Designing an antibody against the ribonuclease P protein

The surface this antibody Fv covers spans helices, strands and loops of the ribonuclease P protein component from Prevotellaceae. It is rich in lysine and arginine, with a hydrophobic patch alongside. All structures and outcomes here come from a structural model, so they are plausible predictions that no experiment has checked.

The target sequence: MERTVHRLTFPKRERMVSQRQIDELFGGGHSSSLAAYPLRAVFLKKERQQGDSPVQLLISVPKKRFHHAVDRNRVKRQIREGWRSHQQVLREALPSDQQLLVALVWLSDQHLLTNEVENRVVSLIQRISEKL

The starting design: VH: EVQLVESGPGLVQPSQSLSITCTVSGFDLDILGIHWVRQSPGKGLEWLGVIDMVGKTYYNAAFISRLSITKDNSKSQVFFKMNSLQPNDTAVYYCDREDVVTGGLYYWGQGTLVTVSA VL: DVLMTQSPLSLPVSLGDQASISCRSSQTLLDDDDDNDLEWYLQKPGQSPKLLIYKASNRLYGVPDRFSGSGSGTDFTLKISRVEAEDLGVYYCFQSLQDRYTFGGGTKLEIK

Modelled complex:
């Protein structure tokens, strides 16, 4: 991404780890959601503070869906694959003074093929970008 | 802002059923689950069960035979029903929103006192 | 089910004292993601419980840094470095490892 248009990594600063941001995303009443079963996106556009990454992502694969960490990590990896290769669509659509918070939540107790998961992520990214 | 409000009968006769409605605002029930907890002088805090975002329920084994949790997403309401109440079921009953990241019970209602007459 | 044992049941203190509260679980709370699924709550008189610490050691935003959680597996500790009047109440530990969640019995922090 530094020397190319497309980012192929998911660096630490793009991961949503702030409890305040997570509370704002899930509890403020200002967030939007979109579904591409078995994924649901919850997202919020807000003013960007100095030092903030423009886009931050939380991936949630609940223990209720998959008891074993290996299954949860498999799904998380599939989601990250689709995200890292297409997230720049969001960066390009986002005004420079804004920040976008996104959570992708897995809703199924079933696995999908990697390309099926990636297609859902890409669809959600496209649809979010159209609302920016 | 997130709010949860429990509405219950206050007084229940022994062997009768308890119905409590949890009304939520500030979030949608199709993105987060709702837990139920009670607090009594003799037993402290007890987790009773949860209904998740897709409507699947998980119950404390001690209550599974007499507990039913349902919801109506369009009304932002969760319904708690417990059968065959006895005096030791006297408690404050809470509904709580689950948290996606912490795994804890982050938002609590004010609670509603239910007394089962002796 | 996972049994959660707190000690002491009552902890009388003077303001400014350090306080230490213990929680022990009957099973390890370390999950497959290497997180300890242990929370600490404070319930002040007349209020609902409030989350203080999640995943054993993480302070919720707005919780003063005089609160610290530690421990792993089956043994956990909440410490308050200098007790203030607003810290008084009942502290509960809570496990969220399995579908059937359980609370500890509580520790009342009160003025001596």
């Amino acid at each position: 991404m530094e020397r190319t248009v497309h980012r192929l990594t998911f660096p630490k600063r793009e991961r949503m780890v702030s409890q305040r941001q997570i509370d704002e995303l899930f509890g403020g009443g200002h967030s939007s959601s979109l579904a591409a079963y078995p994924l649901r996106a919850v997202f919020l556009k807000k003013e960007r503070q100095q030092g903030d990454s423009p886009v931050q992502l939380l991936i949630s694969v609940p223990k209720k869906r998959f008891h074993h960490a290996v299954d949860r990590n498999r799904v998380k990896r599939q989601i990250r694959e689709g995200w890292r290769s297409h997230q720049q669509v969001l960066r390009e659509a986002l005004p420079s003074d804004q920040q976008l918070l996104v959570a992708l939540v897995w809703l199924s107790d079933q696995h999908l093929l990697t390309n099926e998961v990636e297609n859902r992520v890409v669809s959600l990214i496209q649809r979010i970008s159209e609302k920016l | 802002e997130v709010q949860l409000v429990e509405s219950g009968p206050g007084l229940v006769q022994p062997s009768q059923s308890l119905s409590i409605t949890c009304t939520v605002s500030g979030f949608d029930l199709d993105i987060l689950g709702i837990h139920w907890v009670r607090q009594s002088p003799g037993k402290g805090l007890e987790w009773l069960g949860v209904i998740d975002m897709v409507g699947k329920t998980y119950y404390n084994a001690a209550f599974i035979s007499r507990l039913s949790i349902t919801k109506d997403n369009s009304k932002s309401q969760v319904f708690f029903k417990m059968n065959s109440l006895q005096p030791n079921d006297t408690a404050v009953y809470y509904c709580d929103r689950e948290d996606v990241v912490t795994g804890g019970l982050y938002y609590w209602g004010q609670g509603t006192l239910v007394t089962v007459s002796a | 089910d996972v049994l959660m044992t707190q000690s002491p049941l009552s902890l009388p203190v003077s303001l400014g004292d350090q306080a230490s509260i213990s929680c022990r679980s009957s099973q390890t709370l370390l999950d497959d993601d290497d997180d300890n699924d242990l929370e600490w709550y404070l319930q002040k008189p007349g209020q609902s419980p409030k989350l203080l610490i999640y995943k054993a050691s993480n302070r919720l935003y707005g919780v003063p840094d005089r609160f610290s959680g530690s421990g792993s597996g089956t043994d956990f500790t909440l410490k308050i470095s200098r007790v203030e009047a607003e810290d008084l109440g009942v502290y509960y530990c809570f496990q969220s490892l399995q579908d059937r969640y359980t609370f500890g019995g509580g520790t009342k922090l009160e003025i001596k």

Residues are numbered sequentially along each chain, without an antibody numbering scheme. Each mutant is built on, and compared with, the best design so far, called the incumbent.

What happens when heavy-chain Gly26→Asn in CDR-H1 and Asp52→Asn in CDR-H2 join light-chain Tyr61→Ser in CDR-L2? The mutant ranks far lower, and the model cannot place it reliably. In the starting design, Gly26 grazes the target around Gly29, Asp52 forms a salt bridge with target Arg65, and Tyr61 packs against and hydrogen-bonds to target Arg20. Removing the charge and the ring could both hurt, but neither is tested alone.

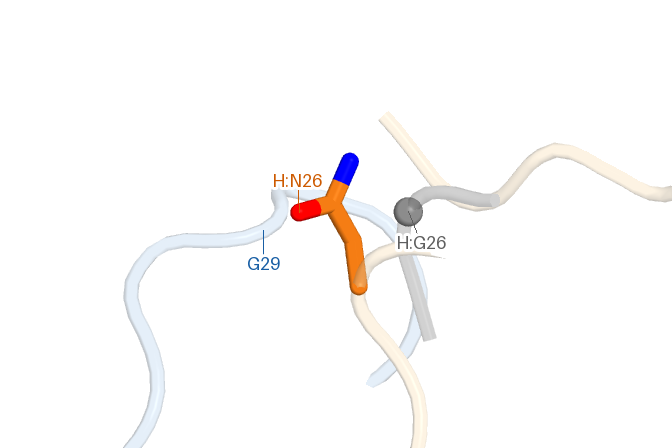
Heavy-chain Gly26→Asn near target Gly29, with the old residue gray, the new one orange and the target blue. Each close-up shows one of several predicted models, with close polar atoms joined by dashes; the discussion ignores those that don't recur across predictions.

How does heavy-chain Met53→Tyr fare in CDR-H2? It is far less likely to bind, by the model. Methionine rests against target Val105 and Leu107, whereas with tyrosine no dependable arrangement of the complex emerges. A rigid ring may be too bulky where a flexible chain fits.

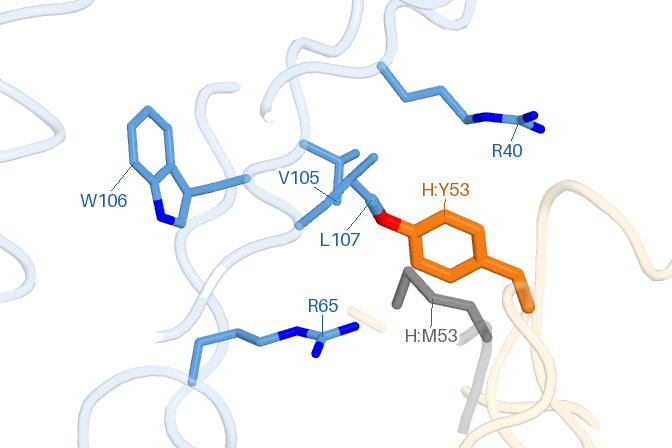
Heavy-chain Met53→Tyr with target Arg40, Arg65, Val105 and Leu107.

What about light-chain Asp99→Pro in CDR-L3? This change is predicted to diminish binding. Aspartate brushes target Lys64, and proline only brushes target His67. Elsewhere, heavy-chain Arg97 loses its hydrogen bond to the backbone of target Phe26. Proline may distort the loop, and it removes a negative charge beside a basic surface.

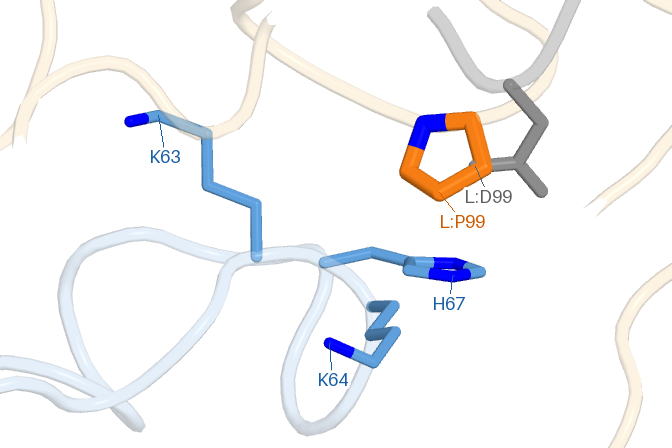
Light-chain Asp99→Pro with target Lys63, Lys64 and His67.

Where does heavy-chain Gly26→Ser land? It ranks higher and becomes the incumbent. Glycine's glancing contact gives way to a backbone-to-backbone hydrogen bond with target Gly29, while light-chain Asp32 switches its hydrogen bond from target Ala69 to His68. Glycine has the same backbone groups, so serine may help by steadying the loop.

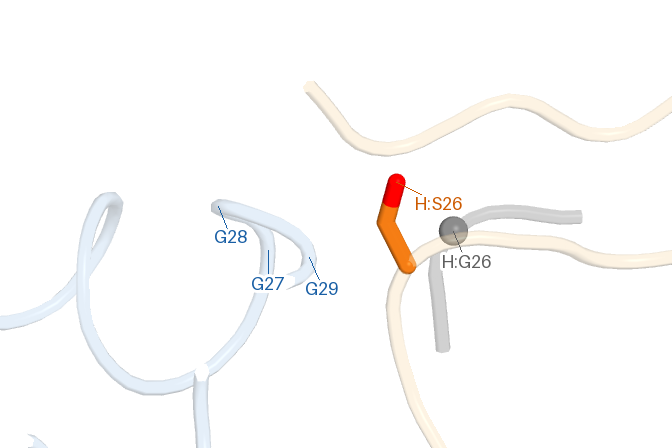
Heavy-chain Gly26→Ser beside target Gly27, Gly28 and Gly29.

What does a charge reversal in CDR-H1, heavy-chain Asp28→Arg, do? It is predicted to boost binding and is carried forward. Aspartate has no lasting contact, but arginine hydrogen-bonds to target Ser33 and the backbone of target Ser31. Heavy-chain Asp30 also gains a bond to Ser33. Reach seems to be the advantage at this uncharged edge of the site.

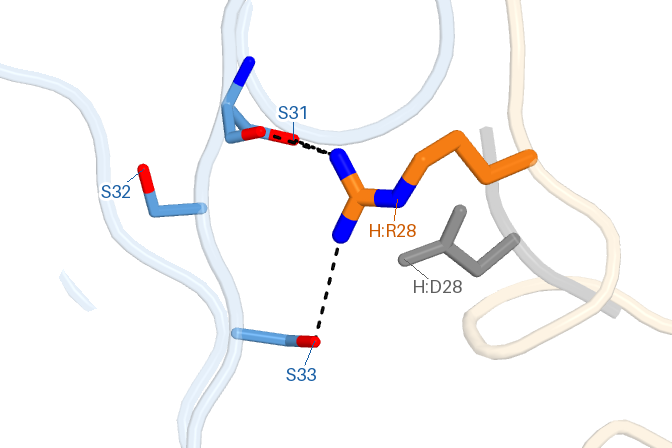
Heavy-chain Asp28→Arg with target Ser31, Ser32 and Ser33.

How does the model judge heavy-chain Glu98→Tyr in CDR-H3? The mutant ranks far lower. Neither residue holds a steady target contact in this comparison, although heavy-chain Tyr106 loses its hydrogen bond to target Asp23. The contacts do not explain so large a drop. Glu98 pairs with target Lys64 in the starting design, so its charge may matter, or the ring may crowd the loop.

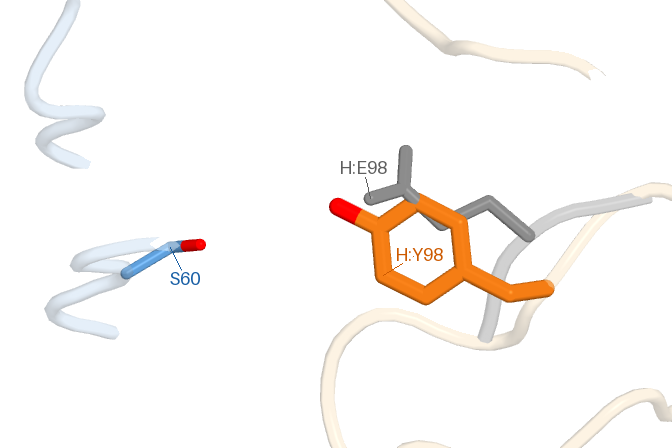
Heavy-chain Glu98→Tyr near target Ser60, with the old binder overlaid on the new pose.

What comes of combining heavy-chain Asp30→Arg in CDR-H1 and Asp99→Tyr in CDR-H3 with light-chain Asp33→Glu in CDR-L1? The trio is more likely to bind, by the model, and all three changes stay. Light-chain Glu33 keeps aspartate's salt bridge to target Arg72 and also reaches target Lys76, while light-chain Asp32 gains a bridge to Arg72. Heavy-chain Arg30 gives up the bond to target Ser33 but keeps a backbone bond to target Arg40. Tyr99 only skims target Gln19 and Asp23, where aspartate had no steady contact. The longer acid suits the basic helix, though the credit cannot be divided.

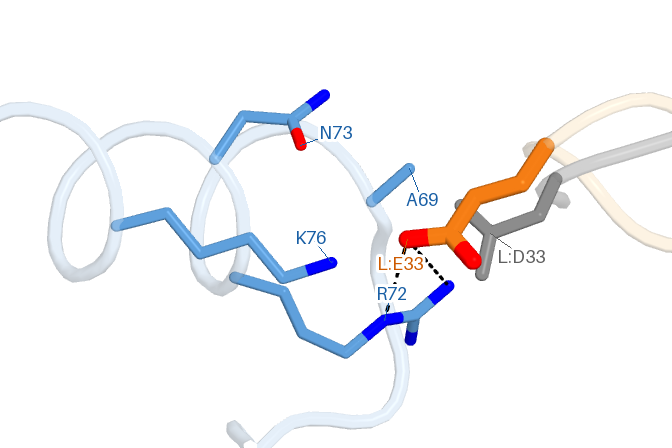
Light-chain Asp33→Glu with target Ala69, Arg72, Asn73 and Lys76.

What if heavy-chain Met53→Gln puts a polar side chain in CDR-H2? Predicted binding is about unchanged, and methionine stays. Methionine now packs against target Arg40, Val105 and Leu107, and glutamine keeps only Leu107. A salt bridge between heavy-chain Glu98 and target Lys64 reappears, perhaps offsetting the lost packing.

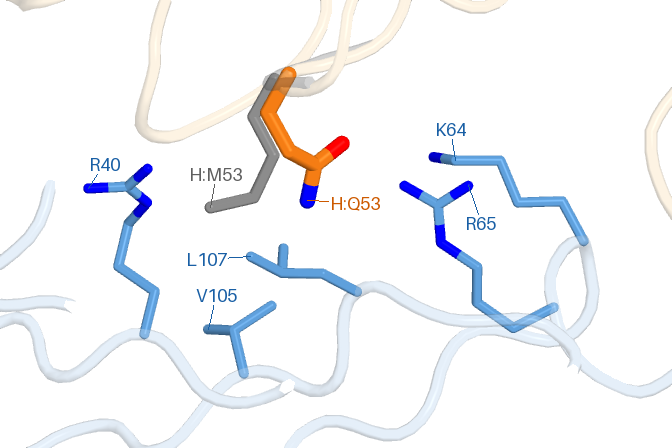
Heavy-chain Met53→Gln with target Arg40, Val105 and Leu107.

And an acid there, heavy-chain Met53→Asp? It ranks about level with the incumbent, which remains in place. Aspartate trades the packing for salt bridges with target Arg40, Lys64 and Arg65. This position borders both hydrophobic and basic residues, and either kind of contact apparently serves about equally well.

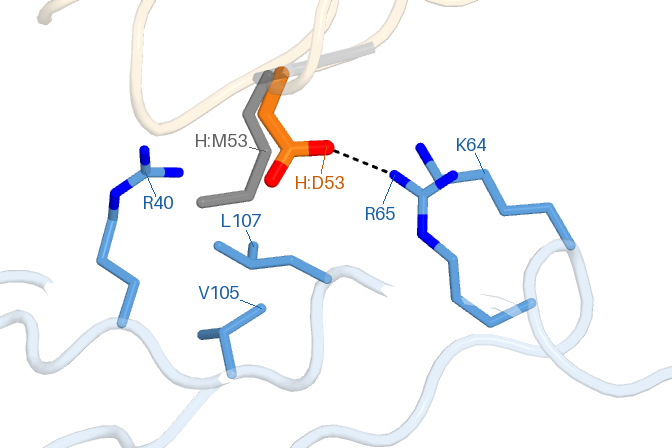
Heavy-chain Met53→Asp with target Arg40, Lys64 and Arg65.

How do heavy-chain Phe27→Leu and Met53→Glu do alongside light-chain Glu33→Gln? Together they are predicted to diminish binding. Leu27 in CDR-H1, like phenylalanine, hardly meets the target. Glu53 bridges to target Lys64 and Arg65 and still packs against Leu107. Light-chain Gln33 packs against target Ala69 and hydrogen-bonds to Arg72, but the salt bridges to Arg72 and Lys76 are gone. Since position 53 tolerates aspartate and glutamine, suspicion falls on the lost light-chain charge or on altered loop support from Leu27.

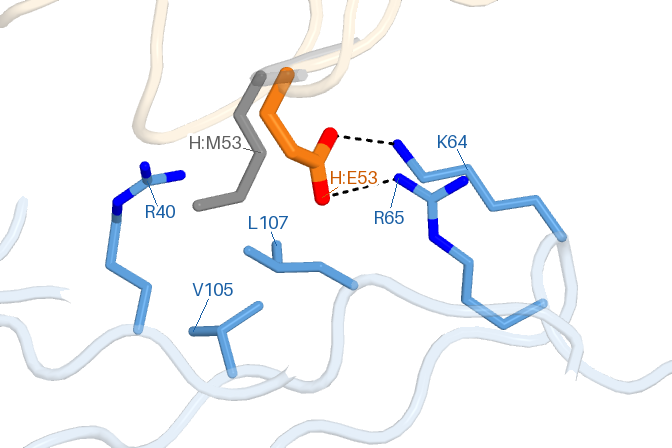
Heavy-chain Met53→Glu with target Lys64, Arg65 and Leu107.

What follows from the reversion heavy-chain Arg28→Asp, paired with Val100→Ile in CDR-H3? The mutant ranks higher and takes over as incumbent. Asp28 surrenders arginine's hydrogen bonds to target Ser31 and Ser33. Ile100 keeps valine's packing against target Phe26 and exchanges target Ile22 for Ser60, while heavy-chain Tyr58 gains a hydrogen bond to target Arg65. Isoleucine may fill the hydrophobic patch better, and with Arg30 now nearby, an acid at 28 may improve the charge balance. Neither change is isolated, but the earlier gain from Arg28 evidently is not indispensable.

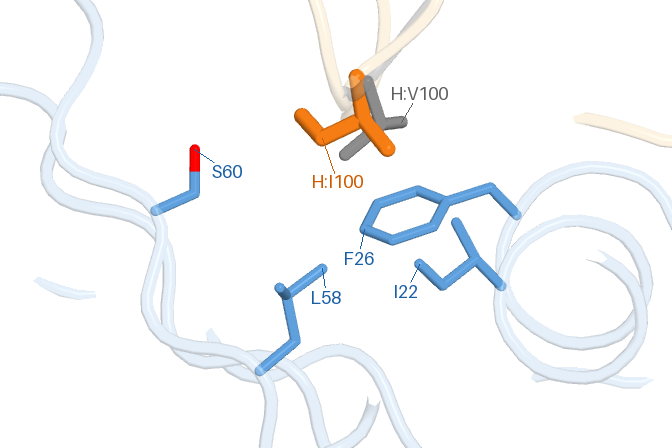
Heavy-chain Val100→Ile with target Ile22, Phe26, Leu58 and Ser60.

What is the effect of heavy-chain Asp52→Gln and Lys56→Asp in CDR-H2, plus light-chain Asp37→Trp in CDR-L1? They are predicted to diminish binding sharply. Gln52 loses the salt bridge to target Arg65, although Asp56 forms one where lysine scarcely made contact. Trp37 replaces a salt bridge to target Lys63 with packing, and Tyr58 loses its bond to Arg65. The placement of the acids probably matters, since adding one at 56 does not rescue this combination.

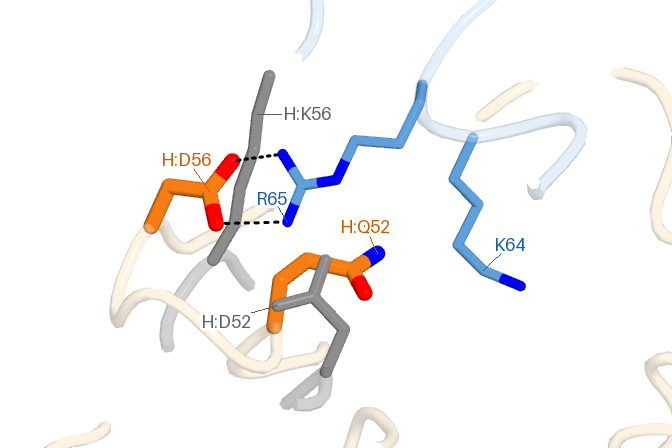
Heavy-chain Asp52→Gln and Lys56→Asp with target Lys64 and Arg65.

Where do heavy-chain Leu32→Phe in CDR-H1, heavy-chain Tyr58→Leu in CDR-H2 and light-chain framework Tyr54→Pro leave the design? It is far less likely to bind, by the model. Phe32 packs against target Phe26 as leucine does. Leu58, however, loses tyrosine's packing on target Lys64 and its hydrogen bond to Arg65, and Pro54 loses both kinds of contact with target Gln19. The missing tyrosines are plausible causes, though proline could also disturb the framework.

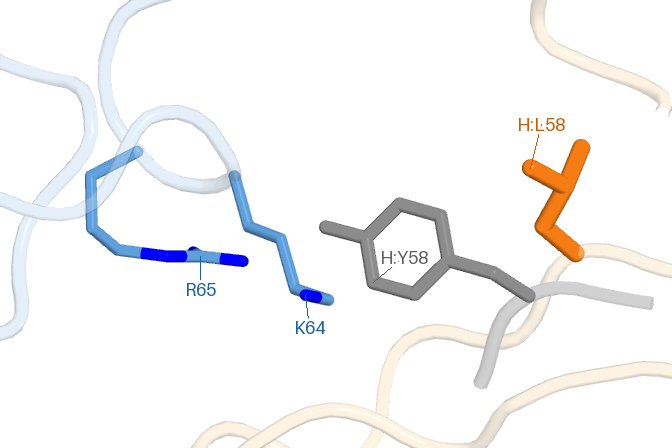
Heavy-chain Tyr58→Leu with target Lys64 and Arg65.

What about the reversion heavy-chain Ser26→Gly together with light-chain Asp37→Leu? This mutant ranks lower. Glycine keeps the backbone bond to target Gly29 and adds one to Gly28, so that bond alone is unlikely to explain serine's earlier advantage. Leu37 packs against target Lys63 but gives up the salt bridge. Lost charge pairing, a looser loop or both could be responsible.

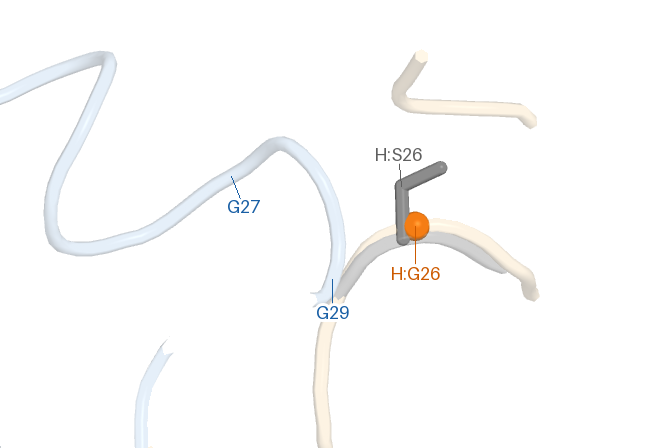
Heavy-chain Ser26→Gly with target Gly27 and Gly29.

The best design overall is therefore the incumbent carrying heavy-chain Gly26→Ser, Asp30→Arg, Asp99→Tyr and Val100→Ile, with light-chain Asp33→Glu. It ranks far higher than the start, and the model is confident about its interface.

Its sequence: VH: EVQLVESGPGLVQPSQSLSITCTVSSFDLRILGIHWVRQSPGKGLEWLGVIDMVGKTYYNAAFISRLSITKDNSKSQVFFKMNSLQPNDTAVYYCDREYIVTGGLYYWGQGTLVTVSA VL: DVLMTQSPLSLPVSLGDQASISCRSSQTLLDDEDDNDLEWYLQKPGQSPKLLIYKASNRLYGVPDRFSGSGSGTDFTLKISRVEAEDLGVYYCFQSLQDRYTFGGGTKLEIK

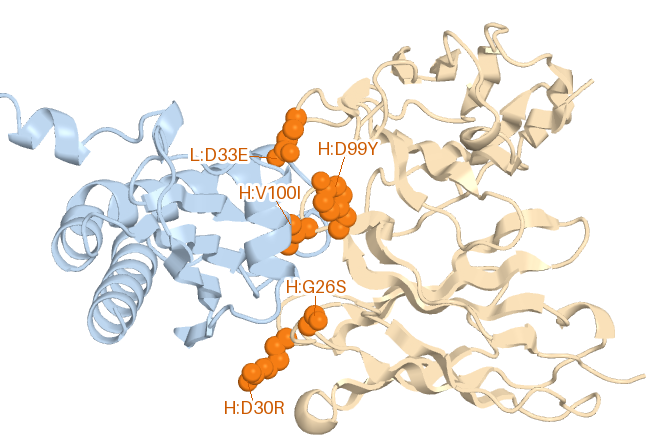
The final complex, with the target pale blue, the binder pale orange and side chains that differ from the start as orange spheres.

So what does this target want? The predictions favor well-placed acids facing its basic residues: light-chain Asp31 and Asp37 at target Lys63, light-chain Asp32 and Glu33 at the helix bearing Arg72 and Lys76, and heavy-chain Asp52 at Arg65. They favor aliphatic side chains at heavy-chain 31, 32 and 100 around target Phe26, and a small serine at heavy-chain 26 beside the glycine-rich loop. Tyrosines supply both packing and hydrogen bonds: heavy-chain Tyr58 at target Lys64 and Arg65, heavy-chain Tyr106 at Asp23, and light-chain Tyr54 and Tyr61 at Gln19 and Arg20. Heavy-chain 53 accepts methionine, glutamine or aspartate.

The predictions disfavor tyrosine at heavy-chain 53 or 98 and proline at light-chain 99. They also argue against neutralizing the paired acids or removing the contacting tyrosines, although that evidence comes from mutants with several changes at once.